Designing a minibinder against NusB

The target is NusB, a bacterial transcription antitermination protein, here from Planctomycetota. The sequence used may represent one domain of the protein.

Target sequence: MKSIYRARRLTLQAMFCLDAQGNRVWNLIEEFISDSGESPEVISAARKFTREAFDNRAECDAILTRHAKHWDLNRLAMVDRNILRLAVQELRAGETPFKVIVTEAIKLAKEFSSAEAPRFINGILDAVAKEIRGETSKDDADNEIIDDLADTEDEIITDEED

The starting design is an 87-residue minibinder: MSAEERRDRLWVKVQLTAIELAAPPRRRAKDDDDDDVADLLLSDDEVEDLVDLIVDYLEENGLDPDEYDFTEEDFAEFIRAYAARRR

The predicted pose of the binder on its target:
Amino acid sequence: MKSIYRARRLTLQAMFCLDAQGNRVWNLIEEFISDSGESPEVISAARKFTREAFDNRAECDAILTRHAKHWDLNRLAMVDRNILRLAVQELRAGETPFKVIVTEAIKLAKEFSSAEAPRFINGILDAVAKEIRGETSKDDADNEIIDDLADTEDEIITDEED
Amino acid sequence: MSAEERRDRLWVKVQLTAIELAAPPRRRAKDDDDDDVADLLLSDDEVEDLVDLIVDYLEENGLDPDEYDFTEEDFAEFIRAYAARRR
Repeated sequence: MKSIYRARRLTLQAMFCLDAQGNRVWNLIEEFISDSGESPEVISAARKFTREAFDNRAECDAILTRHAKHWDLNRLAMVDRNILRLAVQELRAGETPFKVIVTEAIKLAKEFSSAEAPRFINGILDAVAKEIRGETSKDDADNEIIDDLADTEDEIITDEED
Repeated sequence: MSAEERRDRLWVKVQLTAIELAAPPRRRAKDDDDDDVADLLLSDDEVEDLVDLIVDYLEENGLDPDEYDFTEEDFAEFIRAYAARRR
């Protein structure tokens, strides 16, 4: 559990730099990950996440833009944009269960972003996951189910278990 | 290491440190009324400006960027000083 978060945390930090500077800082970002002091498993996962999310960012952005009815990806806070890019790439890769991807994205938002970001990110990732899995033809009805889960998330788990 | 590579390294260190400082911190009880903590988020232009100031500082003091190894706390102090001067 913590190792899964630690790899994504490193990846998000790397993506902040890559978002601003692109490939010119790639070697420095690999050095940052390697010198993080994390376990070899965390470092290996962070390198993989970073490479995949950066290399596939155009595809991830296209998906996110299709779901941007009342917001603009380029006007999001850099933190929120890169949390979404990482999570969307993980959904596209299909190697991590949807609930794990969303849970980890929400943890990143709670650490690095605003109090409002977790609900925003959860709503977007639910819609994106349905598109990727081929469920988008009924997305209007299915959005209401996800809203119920998002409300439950805020009430209970993070405040009392800490 | 080329001058361009040294500048990029400083840029990455400043950016990563600024991200850590801007995250919701473990607030220290003794200094919770300090109003500059929430203002430590730097724009892309501000990061570039601070990097240029650090390079200028090193040149004016005759310090070789390759020989001077700033710590993470050094970068945090640079960021705090920069944020304070914005006002």

The site is mostly helical. It includes a hydrophobic stretch formed by the target's F16, C17, A20, V25, L28, F32 and F112, along with the polar Q13 and Q21 and the charged R9, R24, E31 and E111. The binder meets it mainly with its first helix.

Every structure and effect described here comes from a computer model's assessment of the interface, and none is measured. Each trial mutates the running best, initially the starting design, and is compared with it.

Trial 1. D8G removes a first-helix aspartate that forms a salt bridge with the target's R24. The calculation strongly disfavors the mutant, and the model cannot place it reliably. Glycine gives up the charge pair and tends to destabilize helices, and either could contribute.

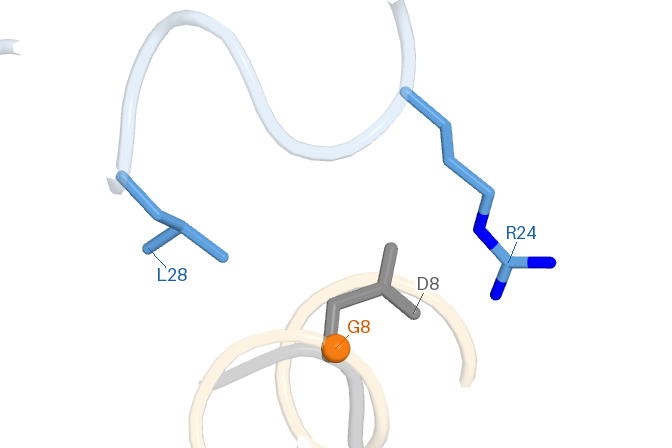
D8G, laid onto the earlier pose near the target's R24 and L28, with the old side chain in gray, the new residue in orange and target residues in blue. The close-ups each come from a single predicted structure, whose polar contacts are dashed; the text counts only contacts that most of the models share.

Trial 2. L16Y replaces a binder leucine nestled against the target's Q13, C17 and F32. Binding is predicted to be severely impaired, and no dependable pose emerges. Tyrosine's ring and hydroxyl are probably too bulky or too polar for the space that leucine fills.

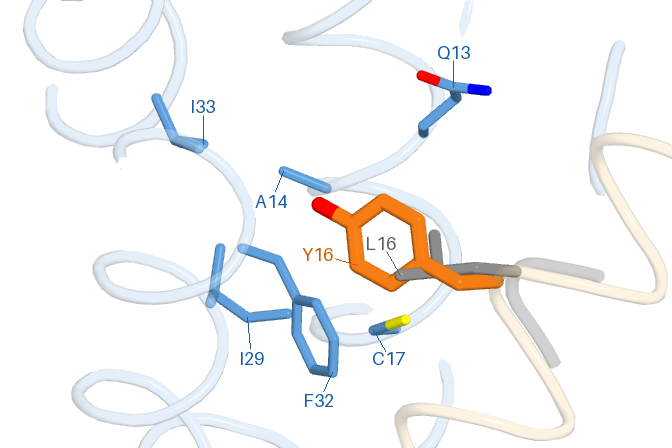
L16Y among the target's Q13, C17, I29 and F32.

Trial 3. E20K and A23L come together. The binder's E20 pairs with the target's R9 and hydrogen-bonds to its Q13, while A23, in a loop, rests on the target's F112. By the model, the double mutant is far less likely to bind, and its position is uncertain. Lysine may repel the target's arginine and leucine may crowd the phenylalanine, but the effects cannot be separated.

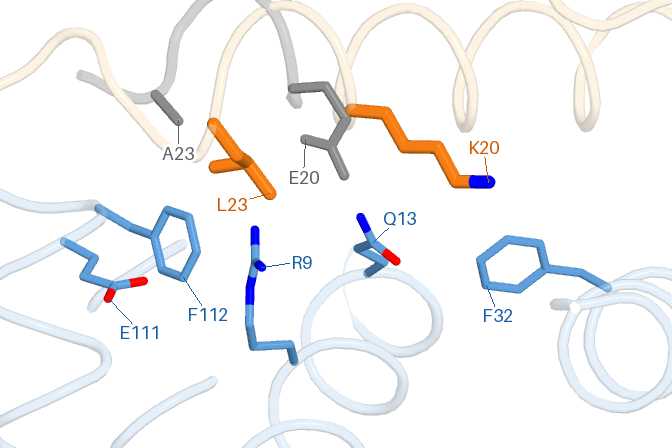
E20K and A23L with the target's R9, Q13 and F112.

Trial 4. E20Q alone turns the glutamate that meets the target's R9 and Q13 into a neutral amide of similar size. The calculation disfavors it and yields no trustworthy pose. At this stage the interface may lean on the salt bridge, or glutamine may present its amide poorly.

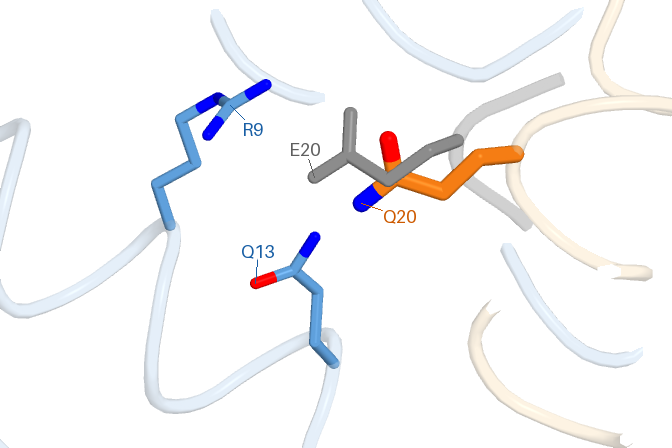
E20Q beside the target's R9 and Q13.

Trial 5. D8E lengthens the binder's partner for the target's R24 by one carbon and keeps its charge. The mutation is predicted to impair binding badly, leaving the docking unresolved. Charge alone is evidently not enough, and together with D8G this suggests that aspartate's particular reach matters.

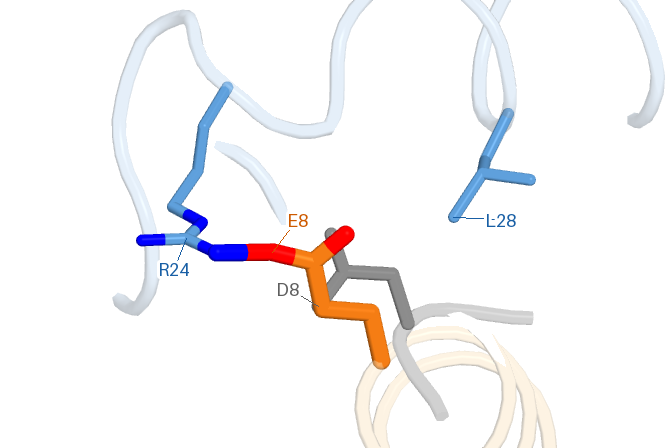
D8E near the target's R24 and L28.

Trial 6. R9I changes the binder's own R9, which lies across the target's L28 and forms a salt bridge with its E31. This design is much less likely to bind, by the model, which finds no convincing placement for it. Arginine offers a greasy stem for the leucine and a charged tip for the glutamate, and isoleucine can presumably replace only the stem.

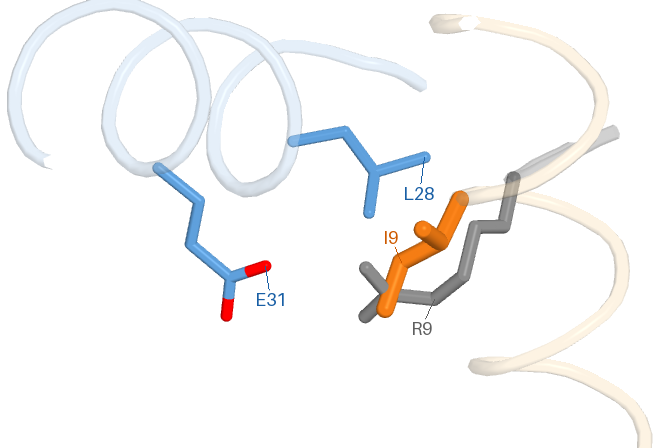
R9I next to the target's L28 and E31.

Trial 7. P24F replaces a proline in the binder's second helix that only grazes the target's E111. The calculation favors the mutant, which becomes the running best. The phenylalanine makes no consistent contact with the target in this trial, so contacts do not explain the gain. Removing proline might let the local backbone settle differently.

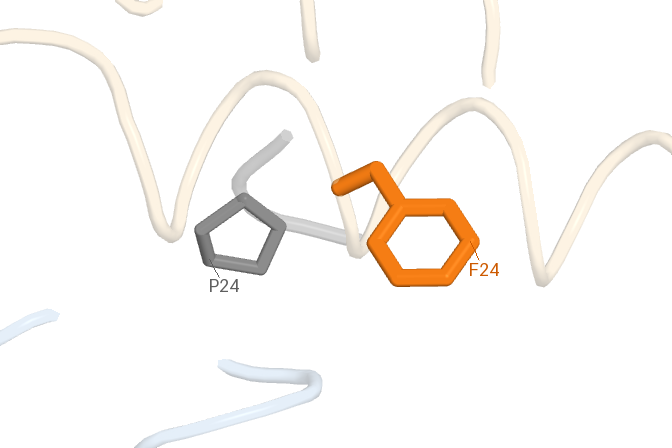
P24F, with the old binder laid onto the new pose and no target residue close enough to draw.

Trial 8. I19L rearranges a first-helix side chain that touches the target's F16 and F112. The mutation is predicted to improve binding and is carried forward. Leucine keeps both aromatic partners and adds the target's Q13, while the binder's Q15 now reaches the target's F16. Branching farther from the backbone probably fits this surface better, and leucine also suits helices.

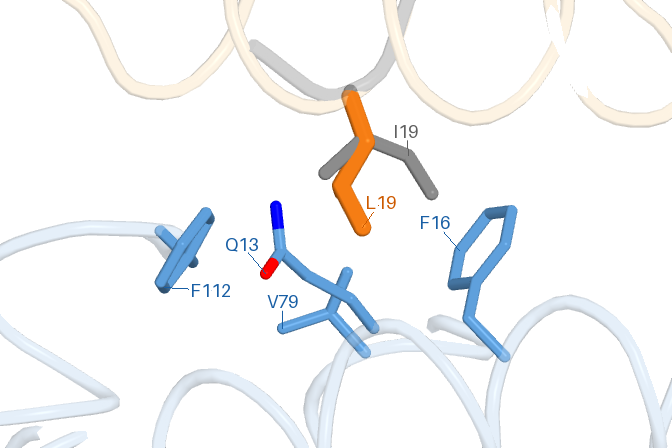
I19L amid the target's Q13, F16, V79 and F112.

Trial 9. R9L is combined with E48D. The binder's R9 contacts the target's L28 and E31, and E48, in the third helix, hydrogen-bonds to the target's Q21. The pair is heavily disfavored by the calculation. The new leucine still touches L28 but cannot pair with E31, and the shorter aspartate has no lasting target contact. Losing the salt bridge would fit the R9I result, although E48D may share responsibility.

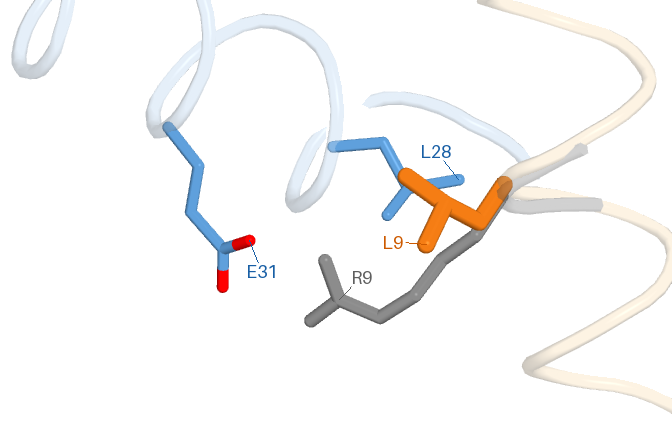
R9L against the target's L28 and E31.

Trial 10. Q15R puts a longer, charged side chain where the binder's glutamine leans on the target's F16 and C17. By the model, the mutant is more likely to bind, and it takes over as the running best. Arginine keeps those contacts, reaches the target's M78 and hydrogen-bonds to the backbone of its F16. The binder's D8 and L41 also settle against the target's R24 and F16, respectively. A long stem with a hydrogen-bonding tip seems to suit this partly nonpolar patch.

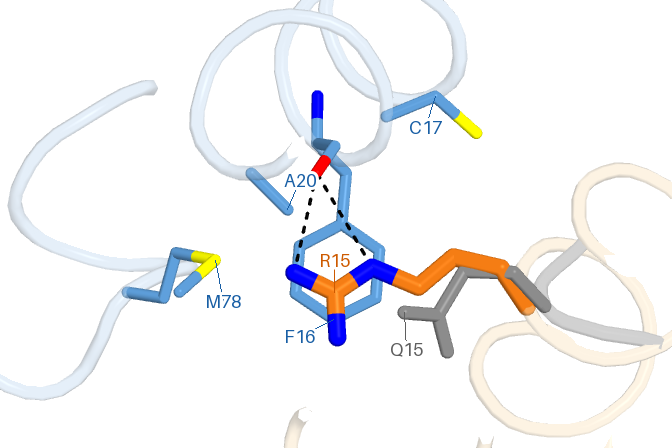
Q15R with the target's F16, C17, A20 and M78.

Trial 11. E20I puts a branched hydrocarbon in place of the binder glutamate that engages the target's R9 and Q13. Predicted binding falls sharply, and the model settles on no reliable arrangement. Isoleucine can form neither a salt bridge nor a side-chain hydrogen bond, so it probably leaves both polar partners unsatisfied.

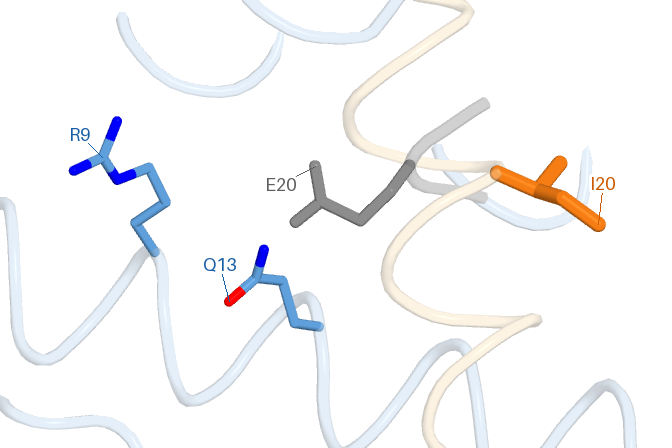
E20I facing the target's R9 and Q13.

Trial 12. W11A and A22S both alter the binder's first helix. The tryptophan covers the target's C17, A20 and Q21, while A22 has no regular partner on the target. The calculation favors the combination, making it the running best. A11 just brushes the target's Q21, and S22 its E111. The binder's R15 now lies on the target's A20 and hydrogen-bonds to Q21, which also gains a backbone hydrogen bond with the binder's D8. In exchange, the binder loses R15's bond to the F16 backbone, L41's contact with F16 and E48's bond to Q21. Removing the large ring may make room for the arginine, but neither mutation is tested alone.

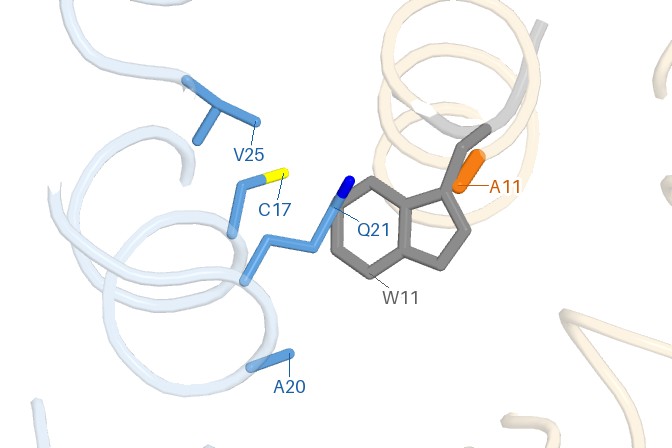
W11A over the target's C17, A20, Q21 and V25.

Trial 13. P25V replaces another proline in the binder's second helix, one with no persistent target contact. The mutant is less likely to bind, by the model, and is set aside. Valine also stays clear of the target, though the binder's R26 gains contact with the target's S113, and its D44 with the target's M78. These added contacts do not account for the decline. The proline may help hold the local shape.

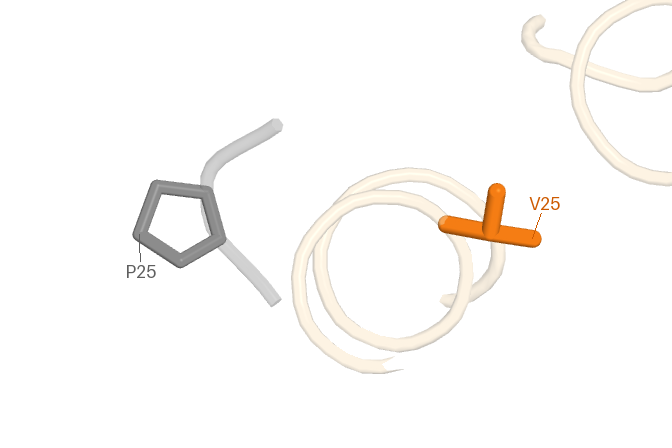
P25V, with the old binder laid onto the new pose and no target residue near enough to show.

Trial 14. A11V enlarges the binder alanine that lightly touches the target's Q21. Predicted binding is essentially unchanged, so alanine stays. Valine sits more fully against Q21, but the binder's R15 loses its hydrogen bond to that residue, and D8 loses both its backbone bond there and its packing against the target's R24. The gain and the losses may roughly cancel.

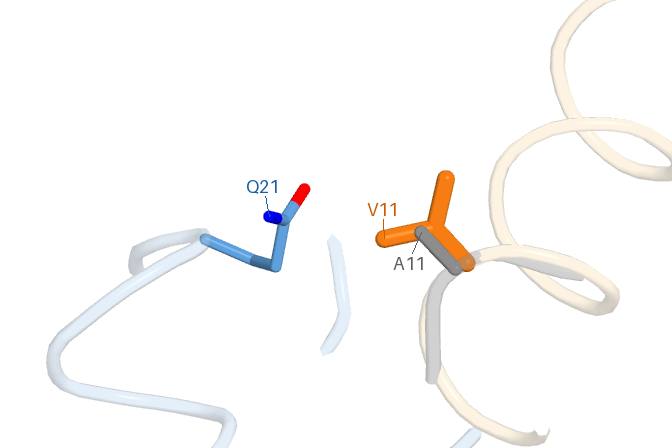
A11V beside the target's Q21.

Trial 15. V37A trims a binder loop residue that has no sustained contact with the target. The calculation shows no real preference, and the running best stands. Alanine does not engage the target either, which likely explains the indifference.

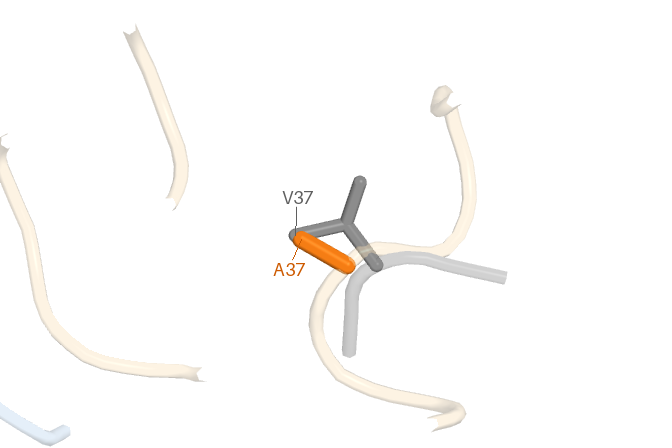
V37A, with no target residue close enough to draw.

Trial 16. E60A removes a negative charge from the binder's third helix, at a position without a stable target partner. By the model, the mutant is about as likely to bind as before, and it is not kept. Alanine makes no new contact, so this charge appears to matter little to the interface.

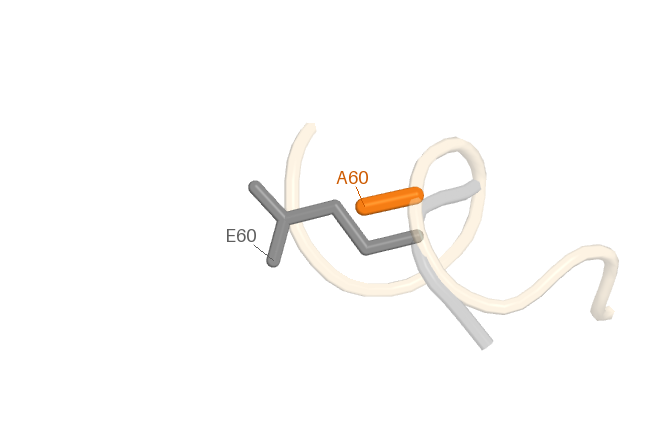
E60A, with no target residue in drawing range.

Trial 17. E20N gives the binder a shorter, neutral side chain in place of the glutamate that meets the target's R9 and Q13. The mutation is predicted to leave binding about the same, and glutamate is retained. Asparagine keeps the hydrogen bond to Q13 without the salt bridge, and the binder's V12 slips off the target's L28. The charge therefore looks dispensable here, provided the hydrogen bond survives. Glutamine's poorer showing could reflect its length, or the earlier design in which it was tried.

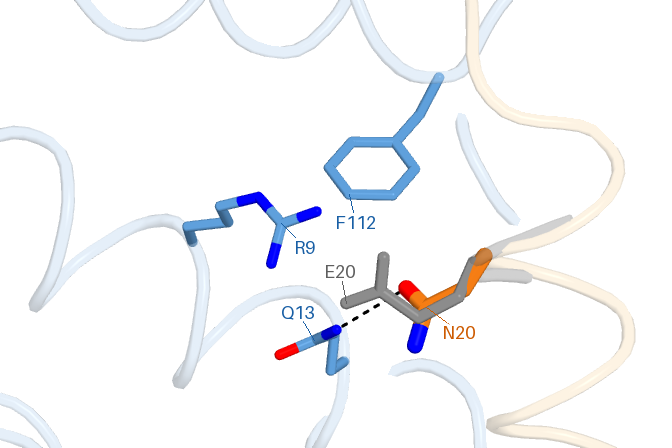
E20N with the target's R9, Q13 and F112.

Trial 18. R15L replaces the binder arginine that stretches over the target's F16, C17, A20 and Q21 and hydrogen-bonds to Q21. The calculation strongly disfavors it. Leucine touches the same residues, and the binder's A11 moves closer to Q21, but the arginine's hydrogen bond is gone, as is the backbone bond between D8 and Q21. Since A11V loses those bonds at little predicted cost, they are unlikely to be the whole story. Arginine's charge or reach may matter too.

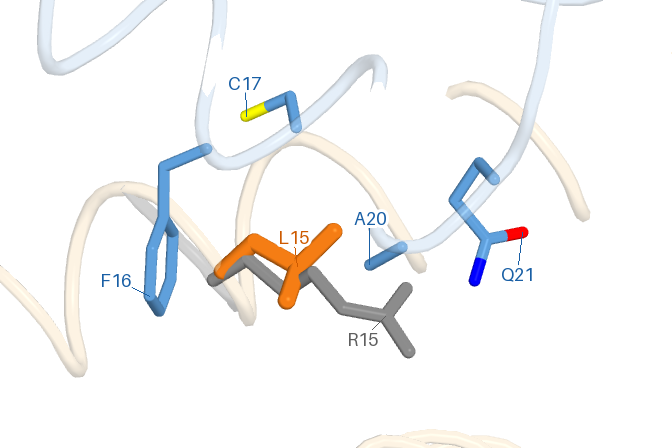
R15L across the target's F16, C17, A20 and Q21.

The best design overall comes from trial 12 and carries W11A, Q15R, I19L, A22S and P24F. By the model, it is far more likely to bind than the starting design, and its interface is predicted with confidence.

Final sequence: MSAEERRDRLAVKVRLTALELSAFPRRRAKDDDDDDVADLLLSDDEVEDLVDLIVDYLEENGLDPDEYDFTEEDFAEFIRAYAARRR

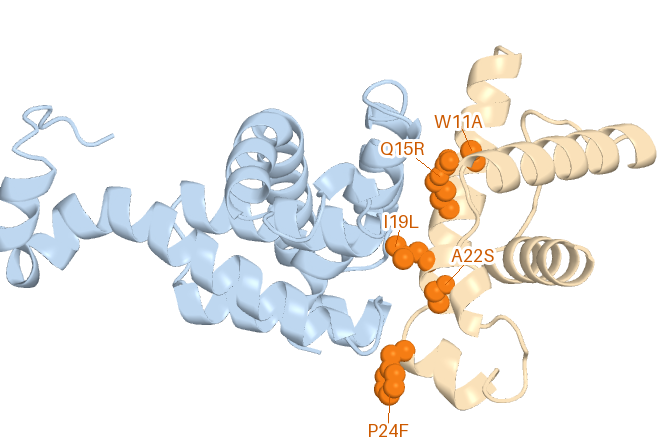
The whole final complex, with the target in pale blue, the binder in pale orange and side chains that differ from the start as orange spheres.

For this target, the predictions favor a helix with a moderately sized hydrophobic center. The binder's V12 meets the target's V25 and L28, its L16 fits against Q13, C17 and F32, and its L19 lies on Q13, F16 and F112. Beyond the helix, the final model has the binder's A23 against the target's E111 and F112, its F24 touching E111 and sharing a backbone hydrogen bond with it, and its R27 bonded to the backbone of S113.

Around that center, the predictions favor well-matched polar side chains. Binder position 8 prefers aspartate for the target's R24 and Q21, position 9 arginine for L28 and E31, and position 15 arginine for the surface from F16 to Q21. Position 20 does best with a hydrogen-bond partner for the target's Q13, either glutamate or, in the later design, asparagine. Alanine or valine suffices at position 11, and positions 37 and 60 tolerate alanine.

The calculations argue against glycine or glutamate at binder position 8, tyrosine at 16, glutamine at 20 (at least in the starting design) and valine in place of P25. Their most consistent warning is against trading the charged side chains at 9, 15 and 20 for purely hydrophobic ones, even when the replacement touches the same target residues.